# Reading a nanobody interface on an LpdD-like protein

A lysine near the end of a helix stands out at this site, offering a binder both a positive charge and a long hydrocarbon stem to lean on. It belongs to our target, an LpdD-like chaperone-like domain-containing protein from Clostridium, and our binder is a nanobody. All structures and effects described here are computed, and none has been confirmed by experiment.

Target sequence: MNKNEILPNISVESHFVGKDVIFIVTGGLAHIGAVATAYFDEQGVTVSCKQLPHHKEGELATQMAEKAASKLQVNVTVIVGIHIDNATYKQIVQLVDIAQREFDKEIIIFAEKN

Starting nanobody: QVQLQESGGGLVQPGGSLRLSCAASGSLRNLIGMGWYRQDPGKGRELVALINFRGYTLYAGSVKGRFTISRDNAKNTVYLEMSSLKPEDTAVYYCNAQILTESVDLEDFWGQGTQVTVSS

Predicted complex (target, then binder):
Amino acid sequence: MNKNEILPNISVESHFVGKDVIFIVTGGLAHIGAVATAYFDEQGVTVSCKQLPHHKEGELATQMAEKAASKLQVNVTVIVGIHIDNATYKQIVQLVDIAQREFDKEIIIFAEKN
Amino acid sequence: QVQLQESGGGLVQPGGSLRLSCAASGSLRNLIGMGWYRQDPGKGRELVALINFRGYTLYAGSVKGRFTISRDNAKNTVYLEMSSLKPEDTAVYYCNAQILTESVDLEDFWGQGTQVTVSS
């Protein structure tokens, strides 16, 4: 985090792809950092993730995709782009927590749309 | 707070058909899916079929092609059409409903079960 220690807002949007959903998770100087896709098969939820060079959002994208797919029981793609210059470890932990809470809210919103 | 009312079980000959029904009532906000599990004496419950709020279905391999699950969203009722029944299908069939909680957990609710017996 820079001098002001102000964490950015995290935005989560969901978009229908037929029965399925894409989530877009952005914050700070946002640009695509990782994309994760989760689907059901006979062995449960399977997730594949592509993390772009010089980005670290892959684990978060994977966790979000797995959670949404398991809870909504649809195929899910999550695009994550969250960037803060010179973030400390504590700031990173806080941002991940905020992002996961905002993501959870959007899961509920999507479930309500039927 | 969720109540599940099952019906349609009974005794049938091998090769026969049955239709199970399960109507859900009560606190049904964020109902993600409904379906059927079955249980033999002395064993755990096994999945038979699920249908979710977006219309995806999932079947156990042992019932694919013989059982069909469907849902009437207006009535919060699911049906299991069982055809080509075999003695191995004999079990207590339990309706299941899954509700997404505000903490983003799936909570399971169960009916009391209905007996299906396939015997000559």
């Amino acid at each position: 985090m820079n001098k002001n220690e102000i964490l950015p807002n995290i935005s989560v949007e969901s978009h229908f792809v037929g029965k399925d959903v894409i989530f877009i998770v952005t914050g700070g100087l946002a640009h695509i950092g990782a994309v994760a896709t989760a689907y059901f098969d006979e062995q449960g939820v399977t997730v594949s993730c592509k993390q772009l060079p010089h980005h670290k959002e892959g684990e978060l994208a994977t966790q979000m995709a797995e959670k949404a797919a398991s809870k909504l029981q649809v195929n899910v793609t999550v695009i994550v782009g969250i960037h803060i210059d010179n973030a400390t470890y504590k700031q990173i932990v806080q941002l991940v927590d905020i992002a996961q809470r905002e993501f959870d809210k959007e899961i509920i919103i999507f479930a309500e749309k039927n | 707070q969720v109540q599940l009312q099952e019906s349609g079980g009974g005794l049938v000959q091998p090769g026969g058909s049955l239709r199970l029904s399960c109507a859900a009532s009560g606190s049904l906000r964020n109902l993600i899916g409904m379906g059927w599990y079955r249980q033999d004496p002395g064993k755990g419950r096994e999945l038979v079929a699920l249908i979710n709020f977006r219309g995806y279905t999932l079947y156990a391999g042992s019932v694919k092609g013989r059982f069909t699950i469907s849902r009437d969203n207006a009535k919060n009722t699911v049906y299991l059409e069982m055809s080509s029944l075999k003695p191995e299908d004999t079990a207590v069939y339990y309706c299941n409903a899954q509700i997404l909680t505000e903490s983003v957990d799936l909570e399971d609710f169960w009916g009391q079960g209905t007996q299906v017996t396939v015997s000559s």

Residues are numbered sequentially along each chain, without an antibody numbering scheme. The lysine is target Lys71, and the binder's CDR3 loop meets it and the nearby Ile107 and Ile108. CDR2 reaches from target Leu72 and Phe110 across to Lys19 and Asp20, while CDR1 touches Leu72, Gln73 and Glu112. All mutations are in the binder, and each mutant is compared with the parent sequence, meaning the best design up to that point.

## The hydrophobic surface around target Leu72 and Ile108

The F53L+L100I change seems to hurt predicted binding badly. In the parent, CDR2's Phe53 rests against target Leu72, Phe110, Ala111 and Asn114, and CDR3's Leu100 against target Ile108. The mutant has no reliable docked structure, so its new contacts cannot be read. Both replacements are hydrophobic, which suggests that shape matters in at least one of these places.

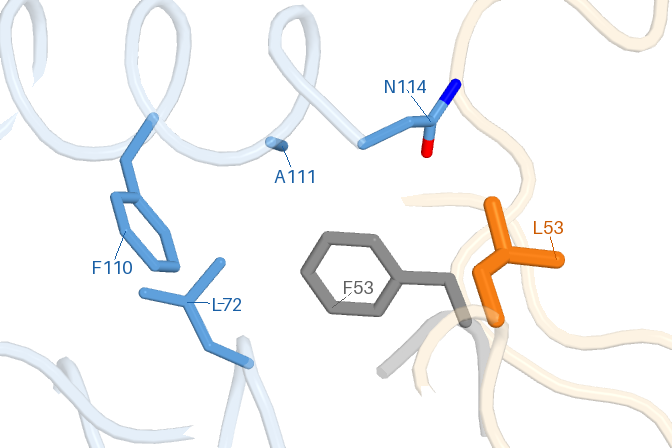
F53L is laid onto the parent's pose near target Leu72, Phe110, Ala111 and Asn114, with the old side chain gray, the new one orange and target residues blue. Dashes in these pictures mark polar contacts in a single prediction; only those that persist from model to model count as bonds in the text.

F53N+D105W: a far worse binder, by prediction. Asparagine offers a small polar group to the largely nonpolar patch under Phe53, while tryptophan cannot replace the salt bridge from CDR3's Asp105 to target Lys71. Either loss could explain why no dependable pose emerges.

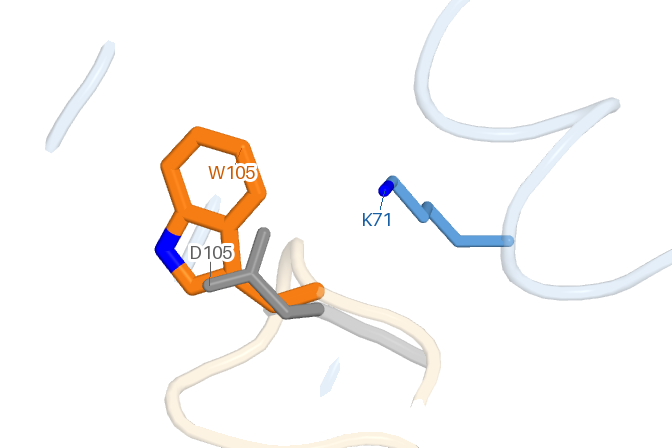
D105W is overlaid on the parent's pose beside target Lys71.

The N52D+L100W variant is predicted to bind much more weakly than the parent sequence, and its placement is uncertain. CDR2's Asn52 hydrogen-bonds to the backbone of target Leu72 and Gln73. Aspartate has nearly the same shape but lacks the amide hydrogens to donate, and tryptophan may be too bulky for Leu100's place against target Ile108.

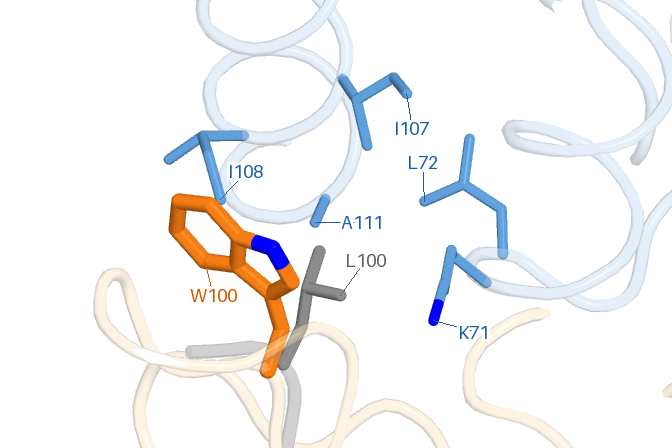
L100W is overlaid on the parent's pose among target Lys71, Leu72, Ile107, Ile108 and Ala111.

## The polar contacts and the CDR2 loop

The R29S+Q98N+L106A change appears to do serious harm to modelled binding. Three interacting side chains get shorter: CDR1's Arg29, which pairs with target Glu112; CDR3's Gln98, which hydrogen-bonds to target Gln73; and CDR3's Leu106, which lies against target Lys71. They may no longer reach their partners, though no trustworthy structure is available to check.

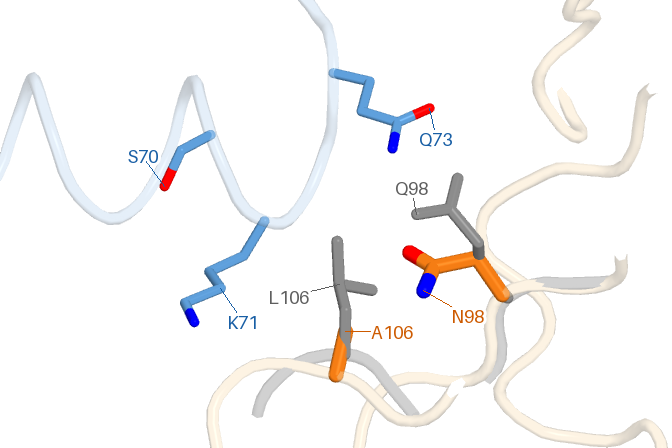
L106A and Q98N are overlaid on the parent's pose near target Ser70, Lys71 and Gln73.

Y56W+L106W: a much poorer predicted binder, again without a settled pose. CDR2's Tyr56 does two jobs, lying against target Lys19, Asp20 and Val74 and hydrogen-bonding to Asp20 and Asn75. Tryptophan stays aromatic but loses the hydroxyl, and the second tryptophan may crowd target Lys71.

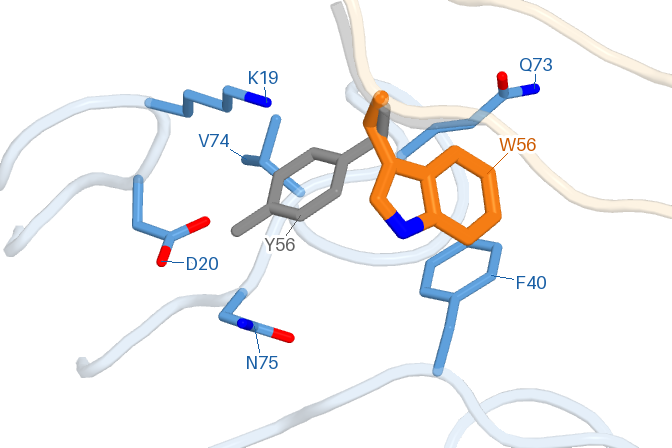
Y56W is overlaid on the parent's pose near target Lys19, Asp20, Val74 and Asn75.

The F53Y+R54K+G55P variant is computed to be a weaker binder than the parent sequence. Here we can read the new contacts. Binder Tyr53 keeps only target Asn114, leaving the hydrophobic patch. Binder Arg54 lies against target Phe16, Lys19 and Val74 and hydrogen-bonds to the backbone of Gly18 and Lys19; its lysine replacement gives up Phe16 and those bonds, bonding to Asn114 instead. Binder Pro55 loses glycine's faint touch on target Lys19, and binder Asn52 stops packing against target Gln73. Charge alone evidently does not reproduce arginine's contacts, although the rigid proline may also distort the loop.

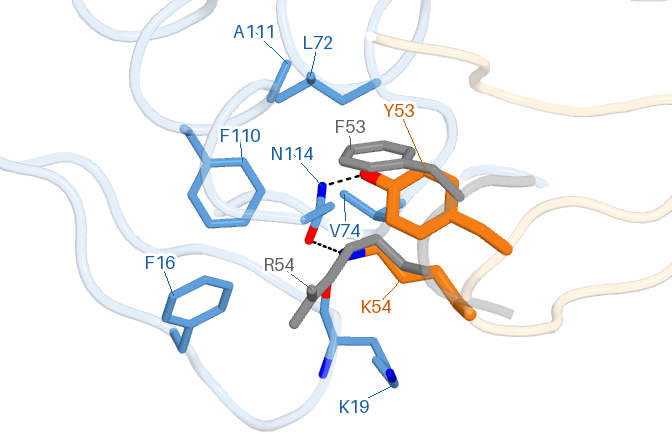
R54K and F53Y are shown with target Phe16, Lys19, Leu72, Val74, Phe110, Ala111 and Asn114.

The R54H+Y56D+L100V change seems to damage predicted binding severely, leaving the docking unresolved. Histidine lacks Arg54's reach toward the target backbone, and aspartate removes Tyr56's ring while bringing a negative charge near target Asp20. Valine also shortens the side chain that meets target Ile108. Any of these could contribute.

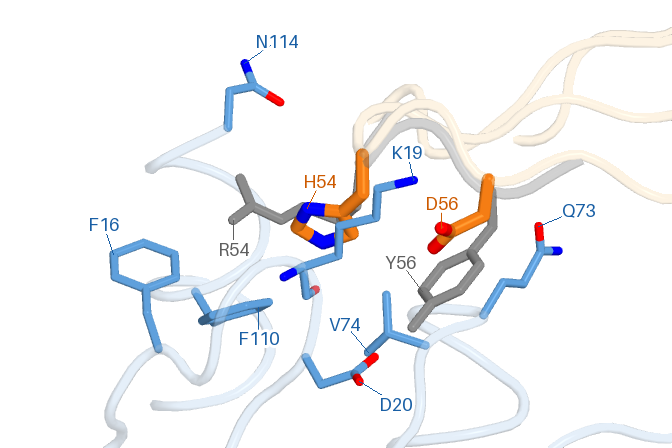
R54H and Y56D are overlaid on the parent's pose near target Phe16, Lys19, Asp20 and Val74.

Y56G+V104A: a far worse binder in the predictions, with no credible pose. Glycine removes the whole Tyr56 side chain. Alanine trims CDR3's Val104, which nestles among target Lys71, Asp104, Ile107 and Ile108. The likely cost is lost packing in two separate parts of the site.

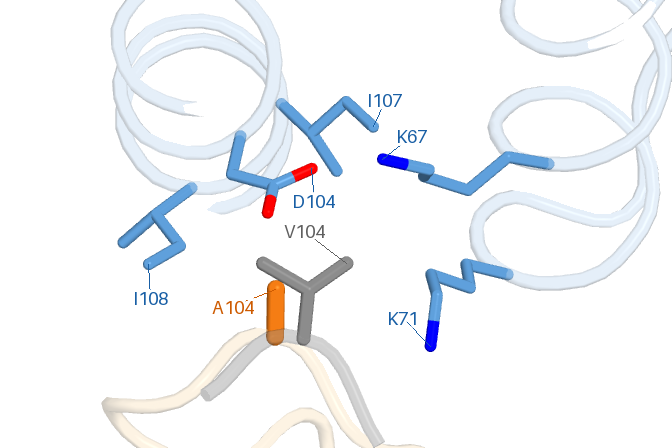
V104A is shown with target Lys67, Lys71, Asp104, Ile107 and Ile108.

## Around target Gln73 and the neighboring helices

The I32N+Q98V variant is expected to bind far more weakly than the parent sequence. CDR1's Ile32 lies against target Leu72 and Gln73, and binder Gln98 hydrogen-bonds to the latter. The mutations make a nonpolar contact polar and a polar contact nonpolar, a plausible reason why the complex cannot be modelled with confidence.

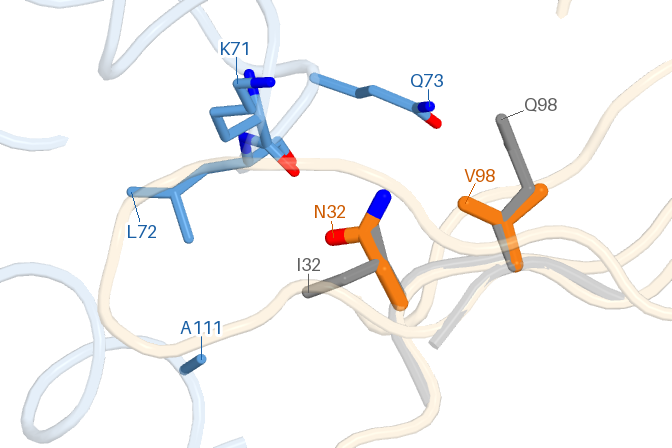
I32N and Q98V are overlaid on the parent's pose near target Lys71, Leu72, Gln73 and Ala111.

The I32L+V104P change looks very harmful to predicted binding, and yields no firm pose. Leucine moves the branch point of Ile32, perhaps spoiling its fit against target Leu72. Proline constrains the CDR3 backbone just where binder Val104 meets the target's helices.

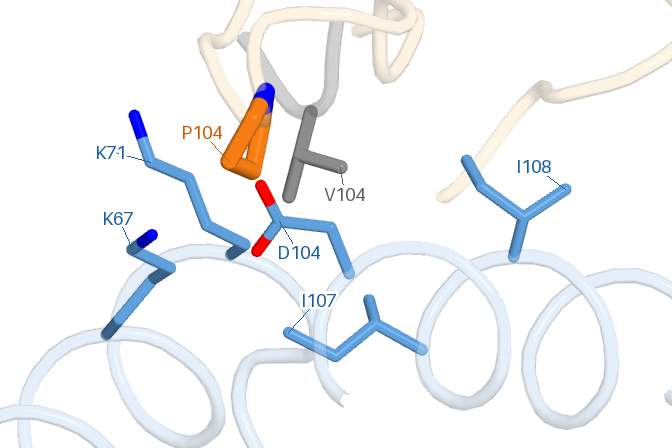
V104P is overlaid on the parent's pose among target Lys67, Lys71, Asp104, Ile107 and Ile108.

N30R+T101Q: a much worse computed binder, with no reliable placement. CDR1's Asn30 only grazes target Ile108, Ala111 and Glu112, and CDR3's Thr101 only grazes Ile108. Such light contacts do not explain the loss, though the longer replacements may lack room.

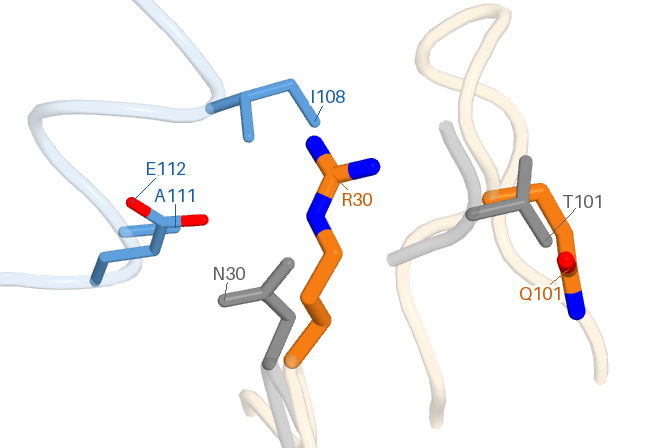
N30R and T101Q are overlaid on the parent's pose near target Ile108, Ala111 and Glu112.

The R29D+N52H+L106I variant is predicted to be a far weaker binder than the parent sequence, and does not dock convincingly. Aspartate turns Arg29's attraction to target Glu112 into a likely repulsion. Histidine puts a ring where Asn52's small amide meets the target backbone, and isoleucine reshapes Leu106's contact with target Lys71.

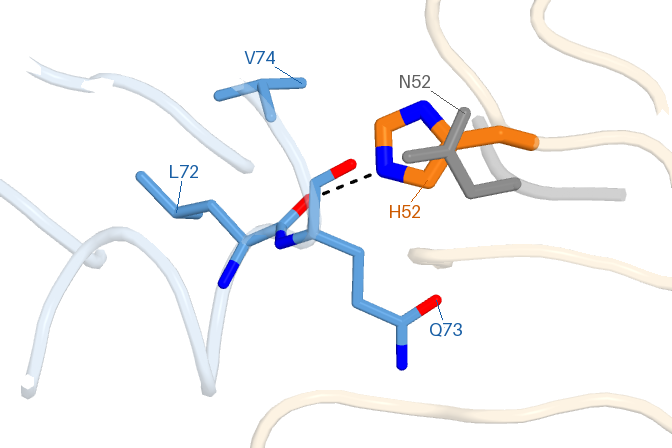
N52H is shown with target Leu72, Gln73 and Val74.

The N52Q+L106R change seems to undermine modelled binding badly, leaving the pose in doubt. Glutamine keeps Asn52's amide but extends it by one carbon, which may overshoot the backbone of target Leu72 and Gln73. Arginine replaces Leu106's neutral packing with a positive charge next to target Lys71.

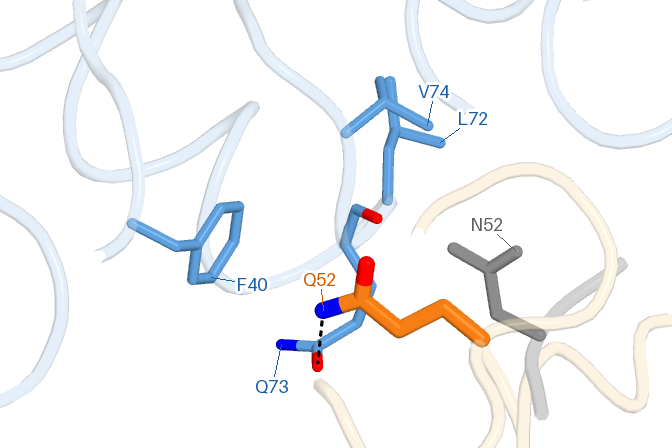
N52Q is shown with target Phe40, Leu72, Gln73 and Val74.

F53R+R54E+L100F: a far poorer binder as predicted, with no clear bound structure. Arginine brings charge to Phe53's hydrophobic patch, and glutamate cannot donate Arg54's hydrogen bonds to the target backbone. Phenylalanine adds bulk where Leu100 meets target Ile108.

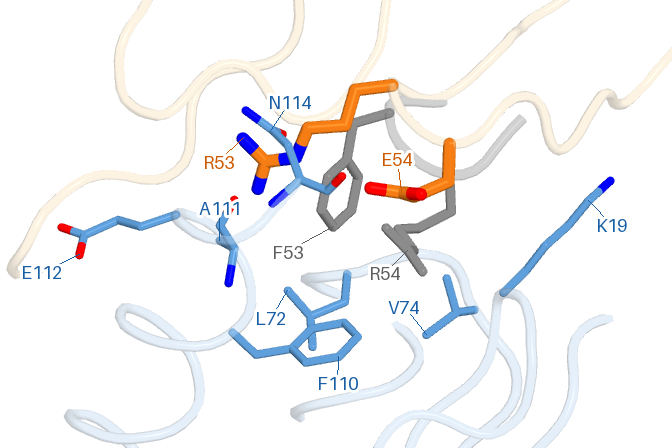
R54E and F53R are overlaid on the parent's pose near target Lys19, Leu72, Val74, Phe110 and Ala111.

## CDR1 and CDR3 at the edges of the site

The N30G+G33S variant is predicted to be a stronger binder than the parent sequence. In CDR1, Gly30 gives up asparagine's faint contacts with target Ile108, Ala111 and Glu112, while Ser33 brushes target Gln73, where glycine had no steady contact. Binder Asn52 no longer packs against Gln73. These small shifts do not explain the gain, though glycine at 30 may let the loop settle more comfortably. This mutant becomes the parent sequence.

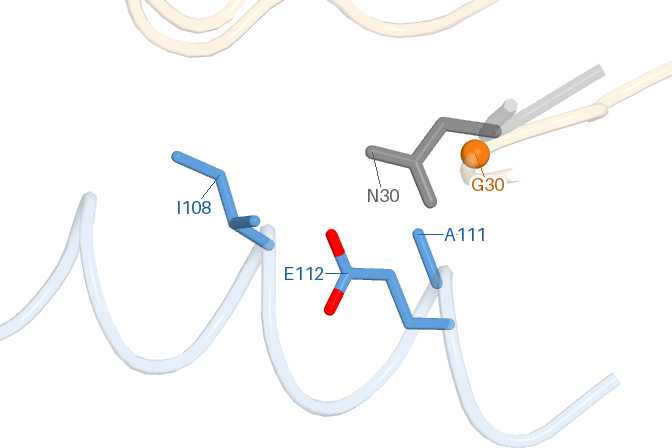
N30G is shown with target Ile108, Ala111 and Glu112.

The S33T+L106F change appears to hurt predicted binding greatly. Binder Thr33 brushes target Gln73 as serine does, and Phe106 still lies against target Lys71. Binder Asn52 even gains a hydrogen bond to the backbone of target Leu72, but the salt bridge from binder Asp105 to Lys71 disappears. Perhaps the larger ring disturbs that neighboring pair.

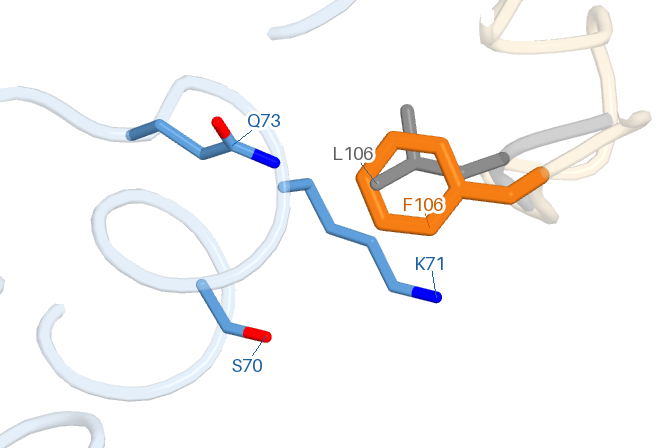
L106F is shown with target Ser70, Lys71 and Gln73.

S33G+G55R: no real change in predicted binding, so the parent sequence stays. Restoring Gly33 removes the light touch on target Gln73, and CDR2's Arg55 only skims target Lys19, as glycine does. This hints that Gly30 matters more than Ser33 in the earlier gain, although the two present mutations could offset each other.

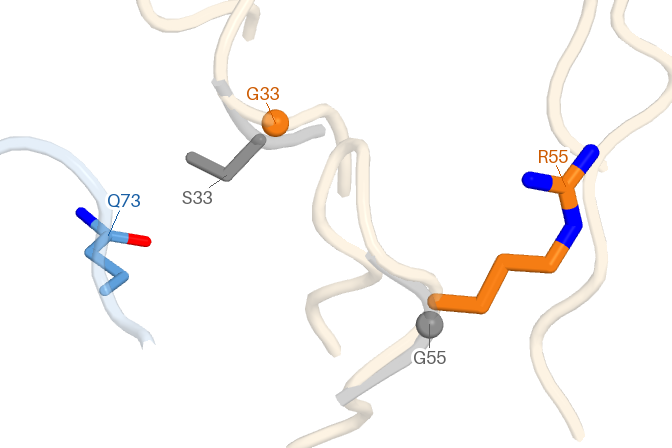
G55R and S33G are shown with target Gln73.

The G30S+V104R variant is computed to bind much more weakly than the parent sequence, with no dependable pose. Binder Val104 packs among target Lys71, Asp104, Ile107 and Ile108, and in this parent also makes a backbone hydrogen bond to Lys71. Arginine could in principle pair with target Asp104, but it is probably too long and too positive for this spot. Serine may separately undo the benefit of Gly30.

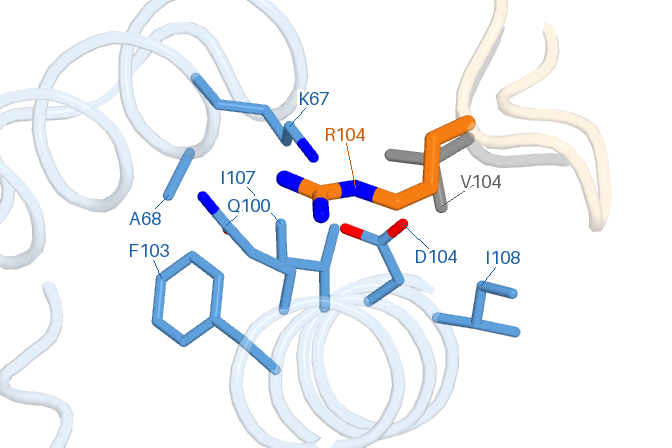
V104R is overlaid on the parent's pose near target Lys67, Asp104, Ile107 and Ile108.

The E102L+S103E+D105E change seems to help predicted binding. In CDR3, Glu102 only grazes target Ile108, whereas Leu102 packs against it, a natural hydrophobic pairing. Binder position 103 has no steady target contact as either serine or glutamate, and Glu105 preserves the salt bridge to target Lys71. The new packing is the most visible explanation, but no mutant isolates it. All three mutations are carried forward.

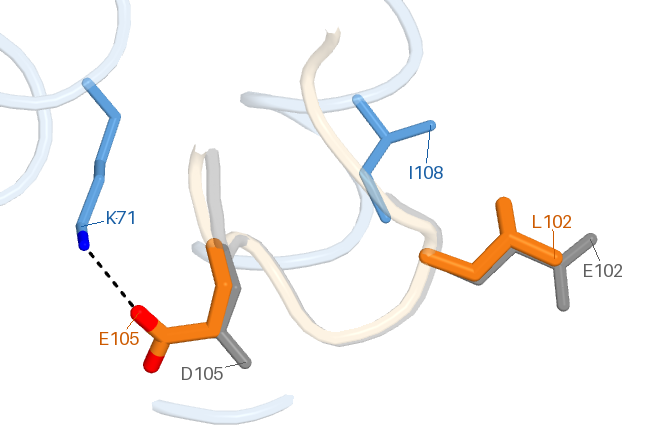
D105E and E102L are shown with target Lys71 and Ile108.

## The whole interface

The best design overall carries N30G+G33S+E102L+S103E+D105E. It is predicted to bind better than the starting nanobody, and its interface is modelled with confidence.

Final nanobody: QVQLQESGGGLVQPGGSLRLSCAASGSLRGLISMGWYRQDPGKGRELVALINFRGYTLYAGSVKGRFTISRDNAKNTVYLEMSSLKPEDTAVYYCNAQILTLEVELEDFWGQGTQVTVSS

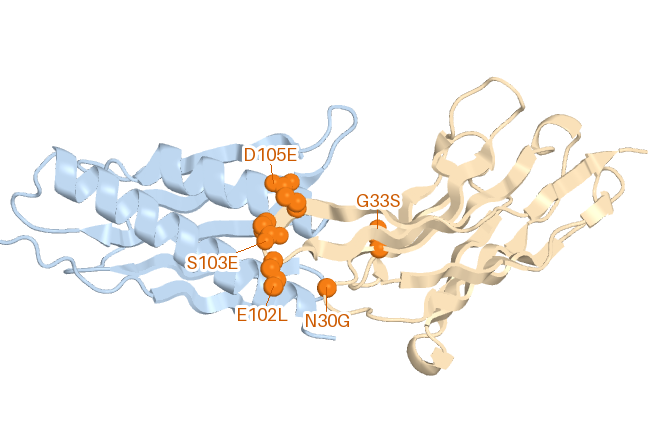
The final complex is shown with the target in pale blue, the binder in pale orange and the side chains that differ from the start as orange spheres.

Because every mutant combines mutations, the preferences at single positions remain inferences. Around target Lys71, the predictions favor an acidic side chain at binder position 105, a compact valine at 104, and leucines at 100 and 106. In the final design Leu100 rests against Lys71, while binder Leu102 supplies a hydrophobic partner for target Ile108.

In CDR2, they favor keeping Asn52's small amide for the backbone of target Gln73 and Phe53's nonpolar ring for target Leu72, Phe110 and Ala111. They also favor Arg54 for the backbone of target Gly18 and Lys19, and Tyr56 for target Asp20 and Asn75. Binder Ile32 and Gln98 complete the contacts around target Leu72 and Gln73, and Arg29 provides a positive partner for target Glu112.

The predictions argue against shrinking, enlarging or reversing the charge of these core side chains, and even close substitutes usually fare poorly in the combinations tried. They favor leaving that core intact and working at its margins, with glycine at binder position 30 and added hydrophobic contact beside target Ile108.